The starting design is a 118-residue nanobody (VHH) that finds no reliable modelled position on its target, a winged helix-turn-helix domain-containing protein from an Actinomycetes bacterium.

Target sequence, possibly a single domain: MDGQSAELTPTEFKLLYTLAQQPGRVATRDELLQKIWGRRETHRDRTVDVFVGRLRDKIDRRASKHTFVQTRYGVGYKLEAVPK

Starting nanobody: QVQLVESGGGLVQPGGSLRLSCAASGFTSIFPLTNWYRQVPGQGLEWVTSINSGDNINYADSVKGRFTVSRDNPKSTVSLQMNSLKPEDTGVYYCMAFDDGGTFALHWGQGTQVTVSS

This is the structural model for those sequences.
Amino acid sequence: MDGQSAELTPTEFKLLYTLAQQPGRVATRDELLQKIWGRRETHRDRTVDVFVGRLRDKIDRRASKHTFVQTRYGVGYKLEAVPK
Amino acid sequence: QVQLVESGGGLVQPGGSLRLSCAASGFTSIFPLTNWYRQVPGQGLEWVTSINSGDNINYADSVKGRFTVSRDNPKSTVSLQMNSLKPEDTGVYYCMAFDDGGTFALHWGQGTQVTVSS
Repeated sequence: MDGQSAELTPTEFKLLYTLAQQPGRVATRDELLQKIWGRRETHRDRTVDVFVGRLRDKIDRRASKHTFVQTRYGVGYKLEAVPK
Repeated sequence: QVQLVESGGGLVQPGGSLRLSCAASGFTSIFPLTNWYRQVPGQGLEWVTSINSGDNINYADSVKGRFTVSRDNPKSTVSLQMNSLKPEDTGVYYCMAFDDGGTFALHWGQGTQVTVSS
């Protein structure tokens, strides 16, 4: 935002890209795991959570006025601009 | 160096039209997913629309039927046709694009002001 750029790894890019296809819609952790890693959620699978954390470090922590990657606890994640 | 430059903003009366453009320069690849966002003064940033390279388009409910996004790949531009404009559409409009040609990066433009006022 504000003419800034953020470089992402291929997996981080795919995660953000997937969320950006339907902004404001909660994508479940299982849905994201299937779309990005090609598998179903299993017990203690924290892969999506780890990559969301990396996305937040690159996108939300650098944004001056908003965060973009939002958590719906117990469900999943969405892309939605929220004032800091 | 990759840049996105918005243009076409201005002052228009309610019910009027504007056409915004988002021009890319320095890209090493095609735009796979381009978004328009708007910032209303004193409010948050609102997603407006998206278009990908396969012409899958999504609109925010607040603009459906009034705004049309389109892409011209040879010119590396994405356009936003805004019709039936309302005072509530006033804001700074930003484009944002995902670049997957060599490095995976997210780019934002600097914004263009749209003011809808009598």

Every structure and effect on binding here is a computational judgement of a modelled interface, not a measurement. Numbering runs sequentially along each chain rather than by an antibody scheme. Each design is built on, and compared with, the template, meaning the best design so far.

## Design 1: F104D

Problem: Binder F104, in the CDR3 loop, has no dependable contacts in the template. Is the target predicted to be bound less tightly after F104D?

Solution: Yes, less tightly. The binder's position stays uncertain, so contacts offer no explanation, though trading an aromatic ring for a charge may remove useful hydrophobic surface.

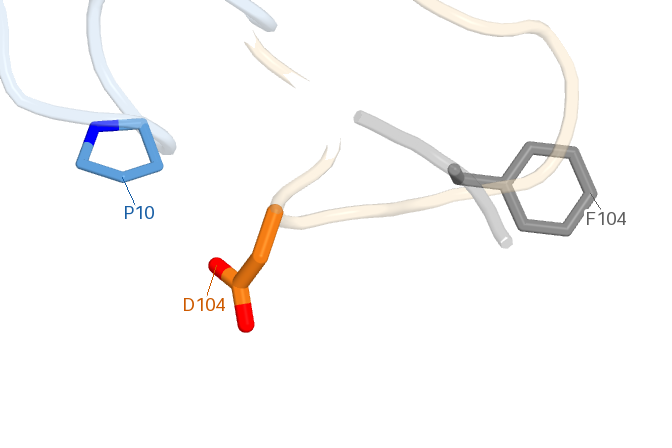
F104D near target P10, with the old binder laid onto the new pose, the old side chain gray, the new one orange and target residues blue. These views use one predicted model apiece and draw its polar contacts as dashes; the description keeps to bonds found in a majority of the models.

## Design 2: L33Y+L106D

Problem: Binder leucines L33 (CDR1) and L106 (CDR3) have no established partners. Does L33Y+L106D leave predicted affinity intact?

Solution: No, predicted affinity drops. No trustworthy arrangement emerges, and either tyrosine's bulk or aspartate's charge could be responsible.

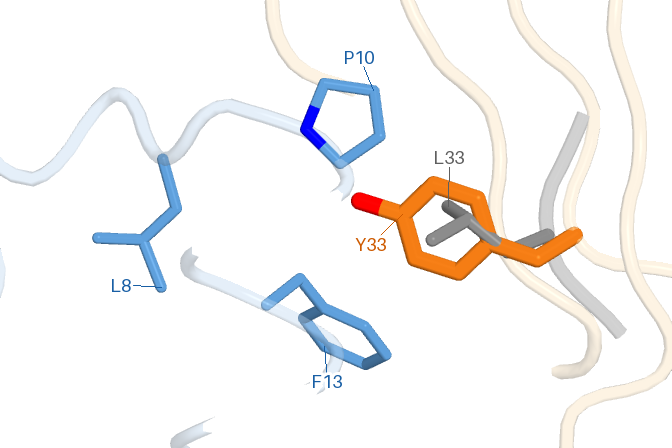
L33Y near target L8, P10 and F13, with the old binder laid onto the new pose.

## Design 3: F104Q

Problem: Binder F104, still without defined contacts, becomes a neutral, polar glutamine. With F104Q, is modelled binding tightened or loosened?

Solution: Loosened, by the look of it, and placement remains unresolved. Since glutamine and aspartate both do worse, losing the ring probably matters regardless of charge.

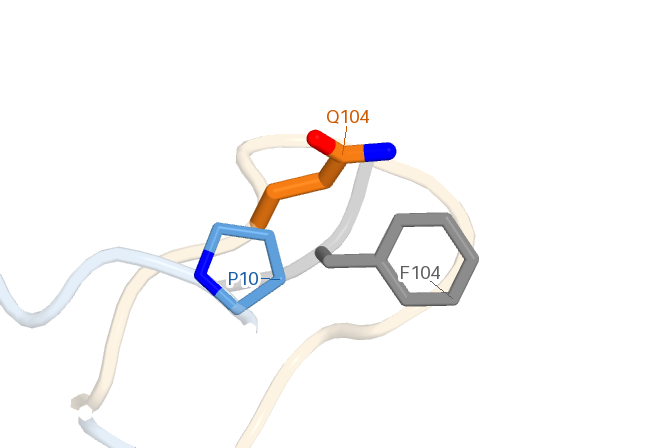
F104Q near target P10, with the old binder laid onto the new pose.

## Design 4: T103I+L106Q

Problem: Binder T103 and L106, both in CDR3, lack reliable contacts. Is the target expected to be bound less tightly after T103I+L106Q?

Solution: Yes, less tightly, again without a settled position. Losing a hydrophobic leucine may be the cost, but the replacements cannot be separated.

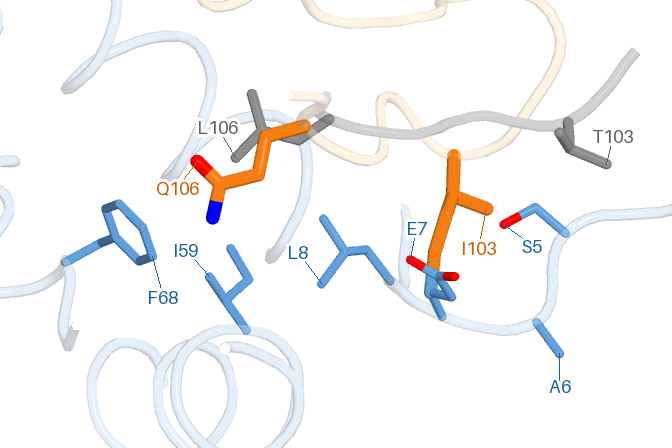
T103I+L106Q near target A6, E7, L8, I59 and F68, with the old binder laid onto the new pose.

## Design 5: P32A+N58R

Problem: Neither binder P32 (CDR1) nor N58 (CDR2) has an assignable partner. Does P32A+N58R leave computed affinity unchanged?

Solution: No, computed affinity increases, and this design becomes the template. The binder now has a defined position, with A32 against target Y17 and R58 grazing target Q21, Q22 and P23. Removing proline may relax CDR1, while arginine offers longer reach, but neither earns the credit alone.

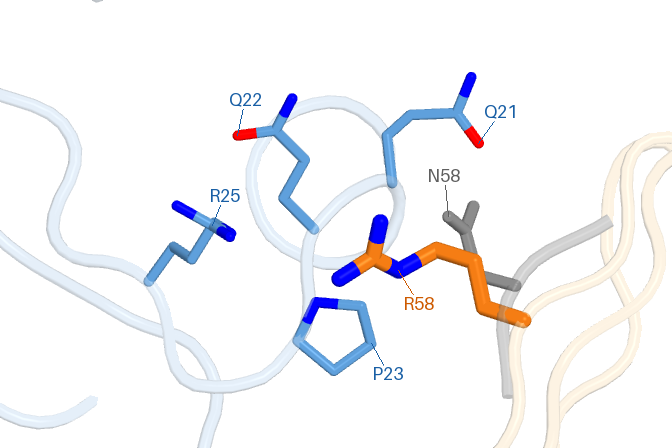
N58R near target Q21, Q22, P23 and R25.

## Design 6: L33F+T103E

Problem: Binder L33 rests on target helix residues Y17 and A20, while binder T103 skims target E7. With L33F+T103E, is predicted binding tightened or loosened?

Solution: Greatly loosened, it seems, and the binder's position becomes uncertain. Phenylalanine may crowd the helix, or glutamate may repel target E7.

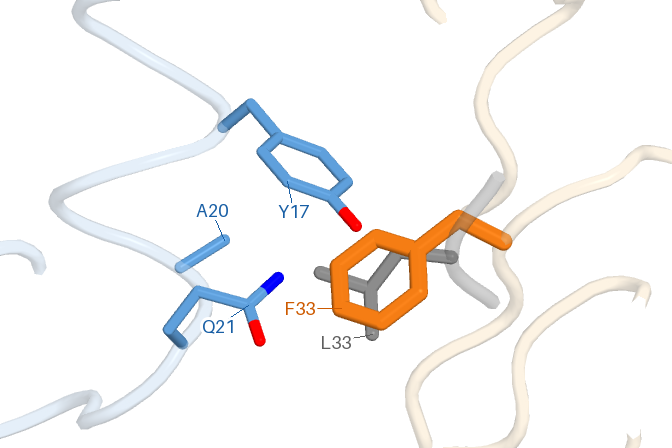
L33F near target Y17, A20 and Q21.

## Design 7: F104I

Problem: Binder F104 lies against target P10 and F13 and shares a backbone hydrogen bond with target L8. Is the target predicted to be held less tightly after F104I?

Solution: Yes, far less tightly, with no dependable placement. Hydrophobicity alone seems insufficient, perhaps because branched isoleucine cannot imitate a broad, flat ring.

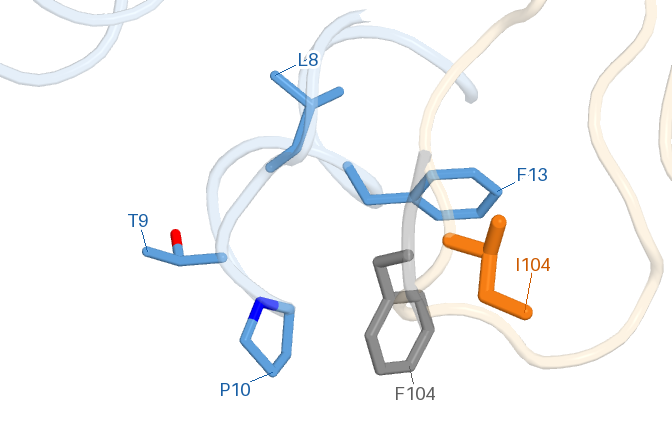
F104I laid onto the template's pose, near target L8, T9, P10 and F13.

## Design 8: A32Y

Problem: The methyl group of binder A32 sits by target Y17. Does A32Y leave modelled affinity intact?

Solution: No, modelled affinity drops, and the arrangement becomes doubtful. There is probably too little room here for an aromatic side chain.

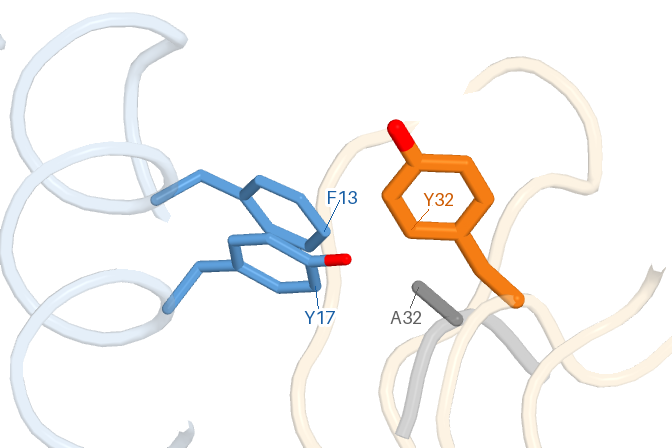
A32Y near target F13 and Y17.

## Design 9: A32F+T103Y

Problem: Binder A32 meets target Y17, and binder T103 only brushes target E7. With A32F+T103Y, is computed binding tightened or loosened?

Solution: Apparently much loosened, with no clear position left. Crowding at binder position 32 would fit the A32Y result, although T103Y may contribute.

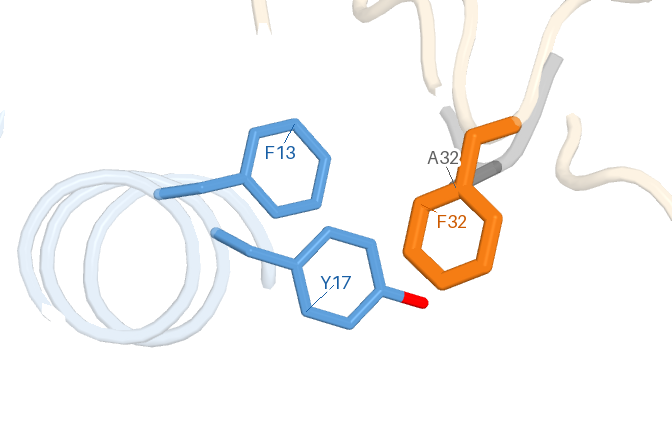
A32F near target F13 and Y17.

## Design 10: F98W+D100E

Problem: In CDR3, binder F98 covers target helix residues F13, L16, Y17 and A20, and binder D100 touches target F13. Is the target expected to be bound less tightly after F98W+D100E?

Solution: Yes, much less tightly, and the binder can no longer be placed reliably. Both side chains grow, so either may push CDR3 off the helix.

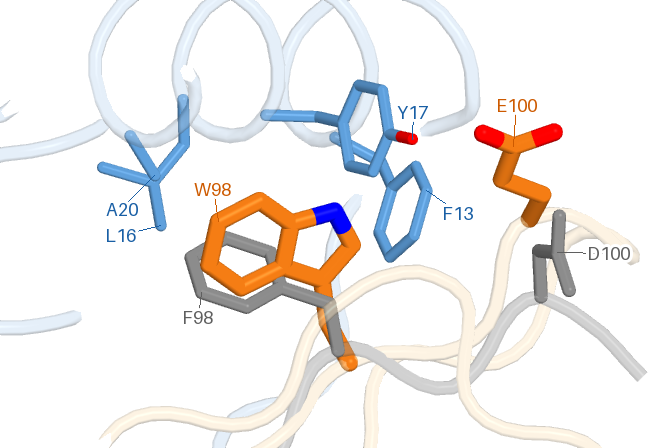
F98W+D100E laid onto the template's pose, near target F13, L16, Y17 and A20.

## Design 11: F98L

Problem: Binder F98, lying across target F13, L16, Y17 and A20, becomes a smaller leucine. Does F98L leave predicted affinity unchanged?

Solution: No, predicted affinity rises sharply, and F98L joins the template. Leucine keeps target F13, L16 and Y17 but gives up A20. Binder A32, L45 and F104 gain packing against target F13, M1 and L8 respectively, while binder W108 loses its packing against target Q4, S5 and A6. A smaller hydrophobic side chain probably lets the surrounding interface settle more comfortably.

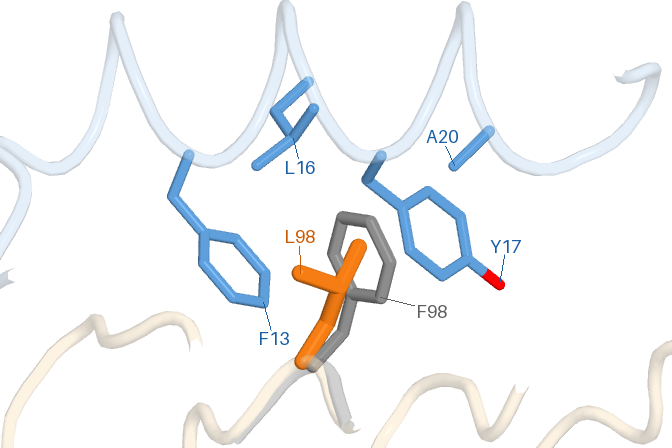
F98L near target F13, L16, Y17 and A20.

## Design 12: R58F+D100L

Problem: Binder R58 now hydrogen-bonds to the backbone of target Q21, and binder D100 leans on target F13. With R58F+D100L, is modelled binding tightened or loosened?

Solution: Greatly loosened, by the look of it. Binder F58 meets target Q22, and binder L100 keeps target F13. New contacts form around target A20 and Q21, but others with target M1, G3 and L8 disappear. Phenylalanine cannot supply arginine's hydrogen bond, which may matter, though D100L could share the blame.

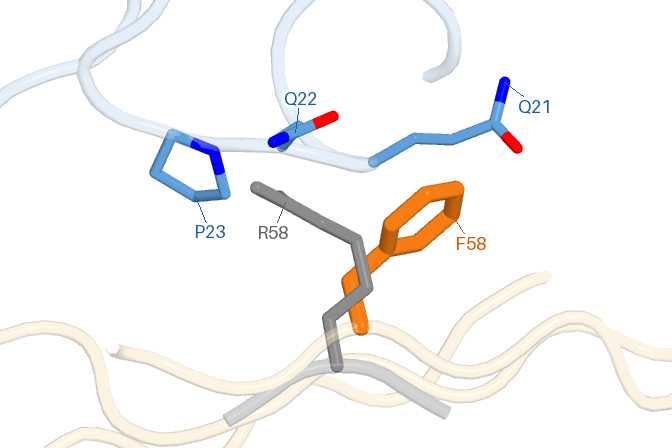
R58F near target Q21, Q22 and P23.

## Design 13: F104Q+L106Y

Problem: Binder F104 contacts target L8, P10 and F13, while binder L106 nestles against target L16 and I59. Their backbones hydrogen-bond to target L8 and A6 respectively. Is weaker binding predicted after F104Q+L106Y?

Solution: Yes, far weaker. Both backbone bonds survive and tyrosine keeps leucine's partners, but glutamine packs against target F13 alone. Despite gains elsewhere, binder W108 also loses target G3 and F68. The missing ring is a plausible cause, since F104Q did worse on its own, but tyrosine's bulk may add strain.

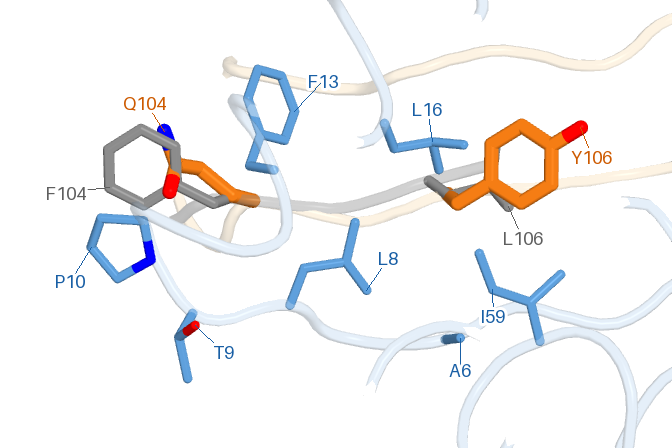
F104Q+L106Y near target A6, L8, P10, F13, L16 and I59.

## Design 14: S50G+D99Q

Problem: Binder S50 (CDR2) hardly reaches target A20 and P23, and binder D99 (CDR3) just grazes target F13. Does S50G+D99Q leave computed affinity unchanged?

Solution: No, computed affinity increases, and both replacements enter the template. Binder G50 makes no consistent contact, and Q99 still only grazes target F13. Binder N35 gains a hydrogen bond to the backbone of target A20, while binder A32 loses target F13. Direct contacts explain little. Glycine may allow a closer approach, or removing aspartate's charge may help.

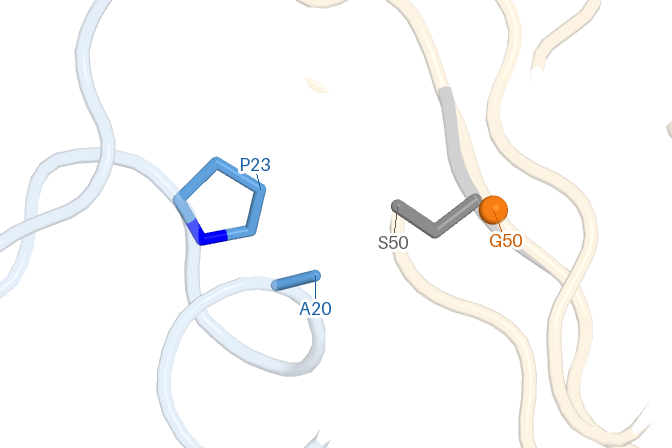
S50G near target A20 and P23.

## Design 15: F104V

Problem: Binder F104 now spans target L8, T9, P10 and F13. With F104V, is predicted binding tightened or loosened?

Solution: Much loosened, it appears. Valine keeps the backbone bond and packing with target L8 and F13, but misses T9 and P10. Binder N35 loses its hydrogen bond, although A32 and T103 gain contacts. Valine is probably too short to cover this target loop.

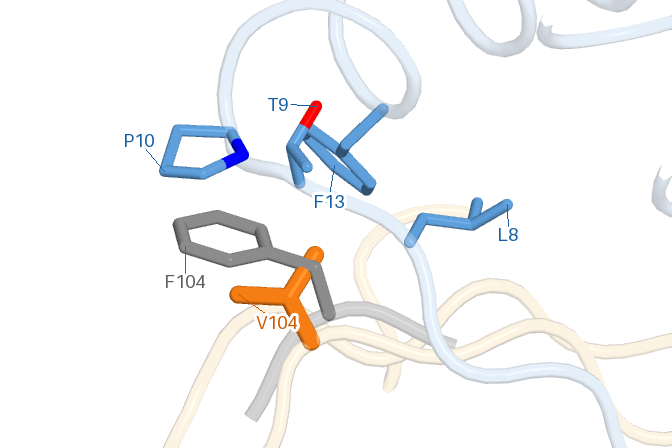
F104V near target L8, T9, P10 and F13.

## Design 16: F104W

Problem: Binder F104, against target L8, T9, P10 and F13, becomes a larger tryptophan. Is the target expected to be bound less tightly after F104W?

Solution: No, about equally tightly, so the template keeps phenylalanine. Tryptophan preserves the same partners and backbone bond, suggesting that an aromatic face matters and extra size adds little.

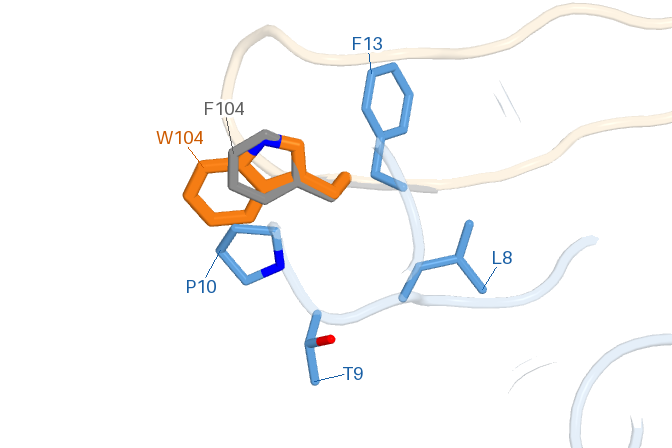
F104W near target L8, T9, P10 and F13.

## Design 17: L98H+F104L

Problem: Binder L98 sits on target F13, L16 and Y17, while binder F104 covers target L8, T9, P10 and F13. Does L98H+F104L leave modelled affinity intact?

Solution: No, modelled affinity falls steeply, and no reliable position remains. Polar histidine may suit the hydrophobic helix face poorly, and leucine lacks a ring, so either could be responsible.

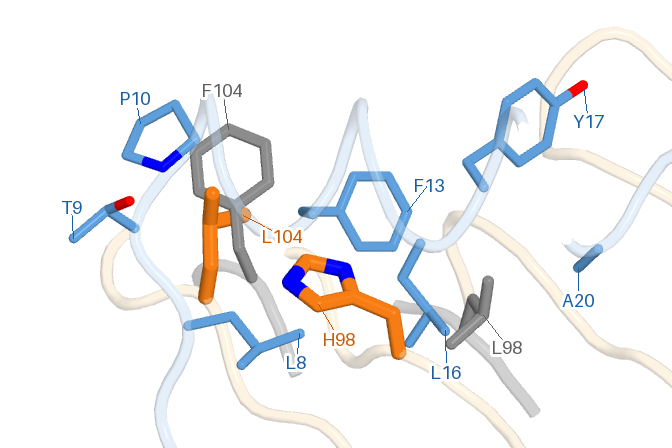
L98H+F104L near target L8, P10, F13, L16 and Y17.

## What the predictions favor

The best overall is design 14, carrying P32A+S50G+N58R+F98L+D99Q. It is predicted to bind far better than the starting nanobody, through a confidently modelled interface.

Final sequence: QVQLVESGGGLVQPGGSLRLSCAASGFTSIFALTNWYRQVPGQGLEWVTGINSGDNIRYADSVKGRFTVSRDNPKSTVSLQMNSLKPEDTGVYYCMALQDGGTFALHWGQGTQVTVSS

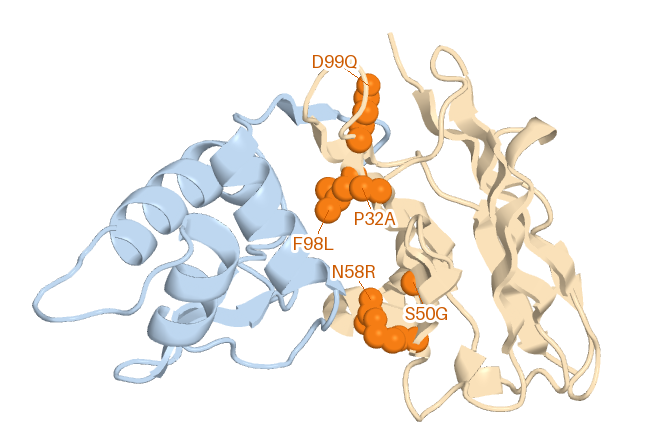
The whole final complex, with the target pale blue, the binder pale orange and side chains that differ from the start as orange spheres.

The predictions favor a binder that pairs backbones with the target's N-terminal stretch while covering the neighbouring helix. Binder F104, L106, W108 and G109 hydrogen-bond to target L8, A6, Q4 and G3 respectively. From the binder framework, L45 adds packing against target M1, H66, F68 and A81, and W47 against target P23.

The clearest side-chain preferences in the binder are leucine over phenylalanine at 98, phenylalanine or tryptophan at 104, and small alanine over an aromatic at 32. Paired replacements suggest, less firmly, keeping leucines at 33 and 106, arginine at 58, and G50 together with Q99. The predictions disfavor crowding the target helix around F13 and Y17, placing polar groups against its hydrophobic face, and removing the aromatic ring that covers target P10 and F13.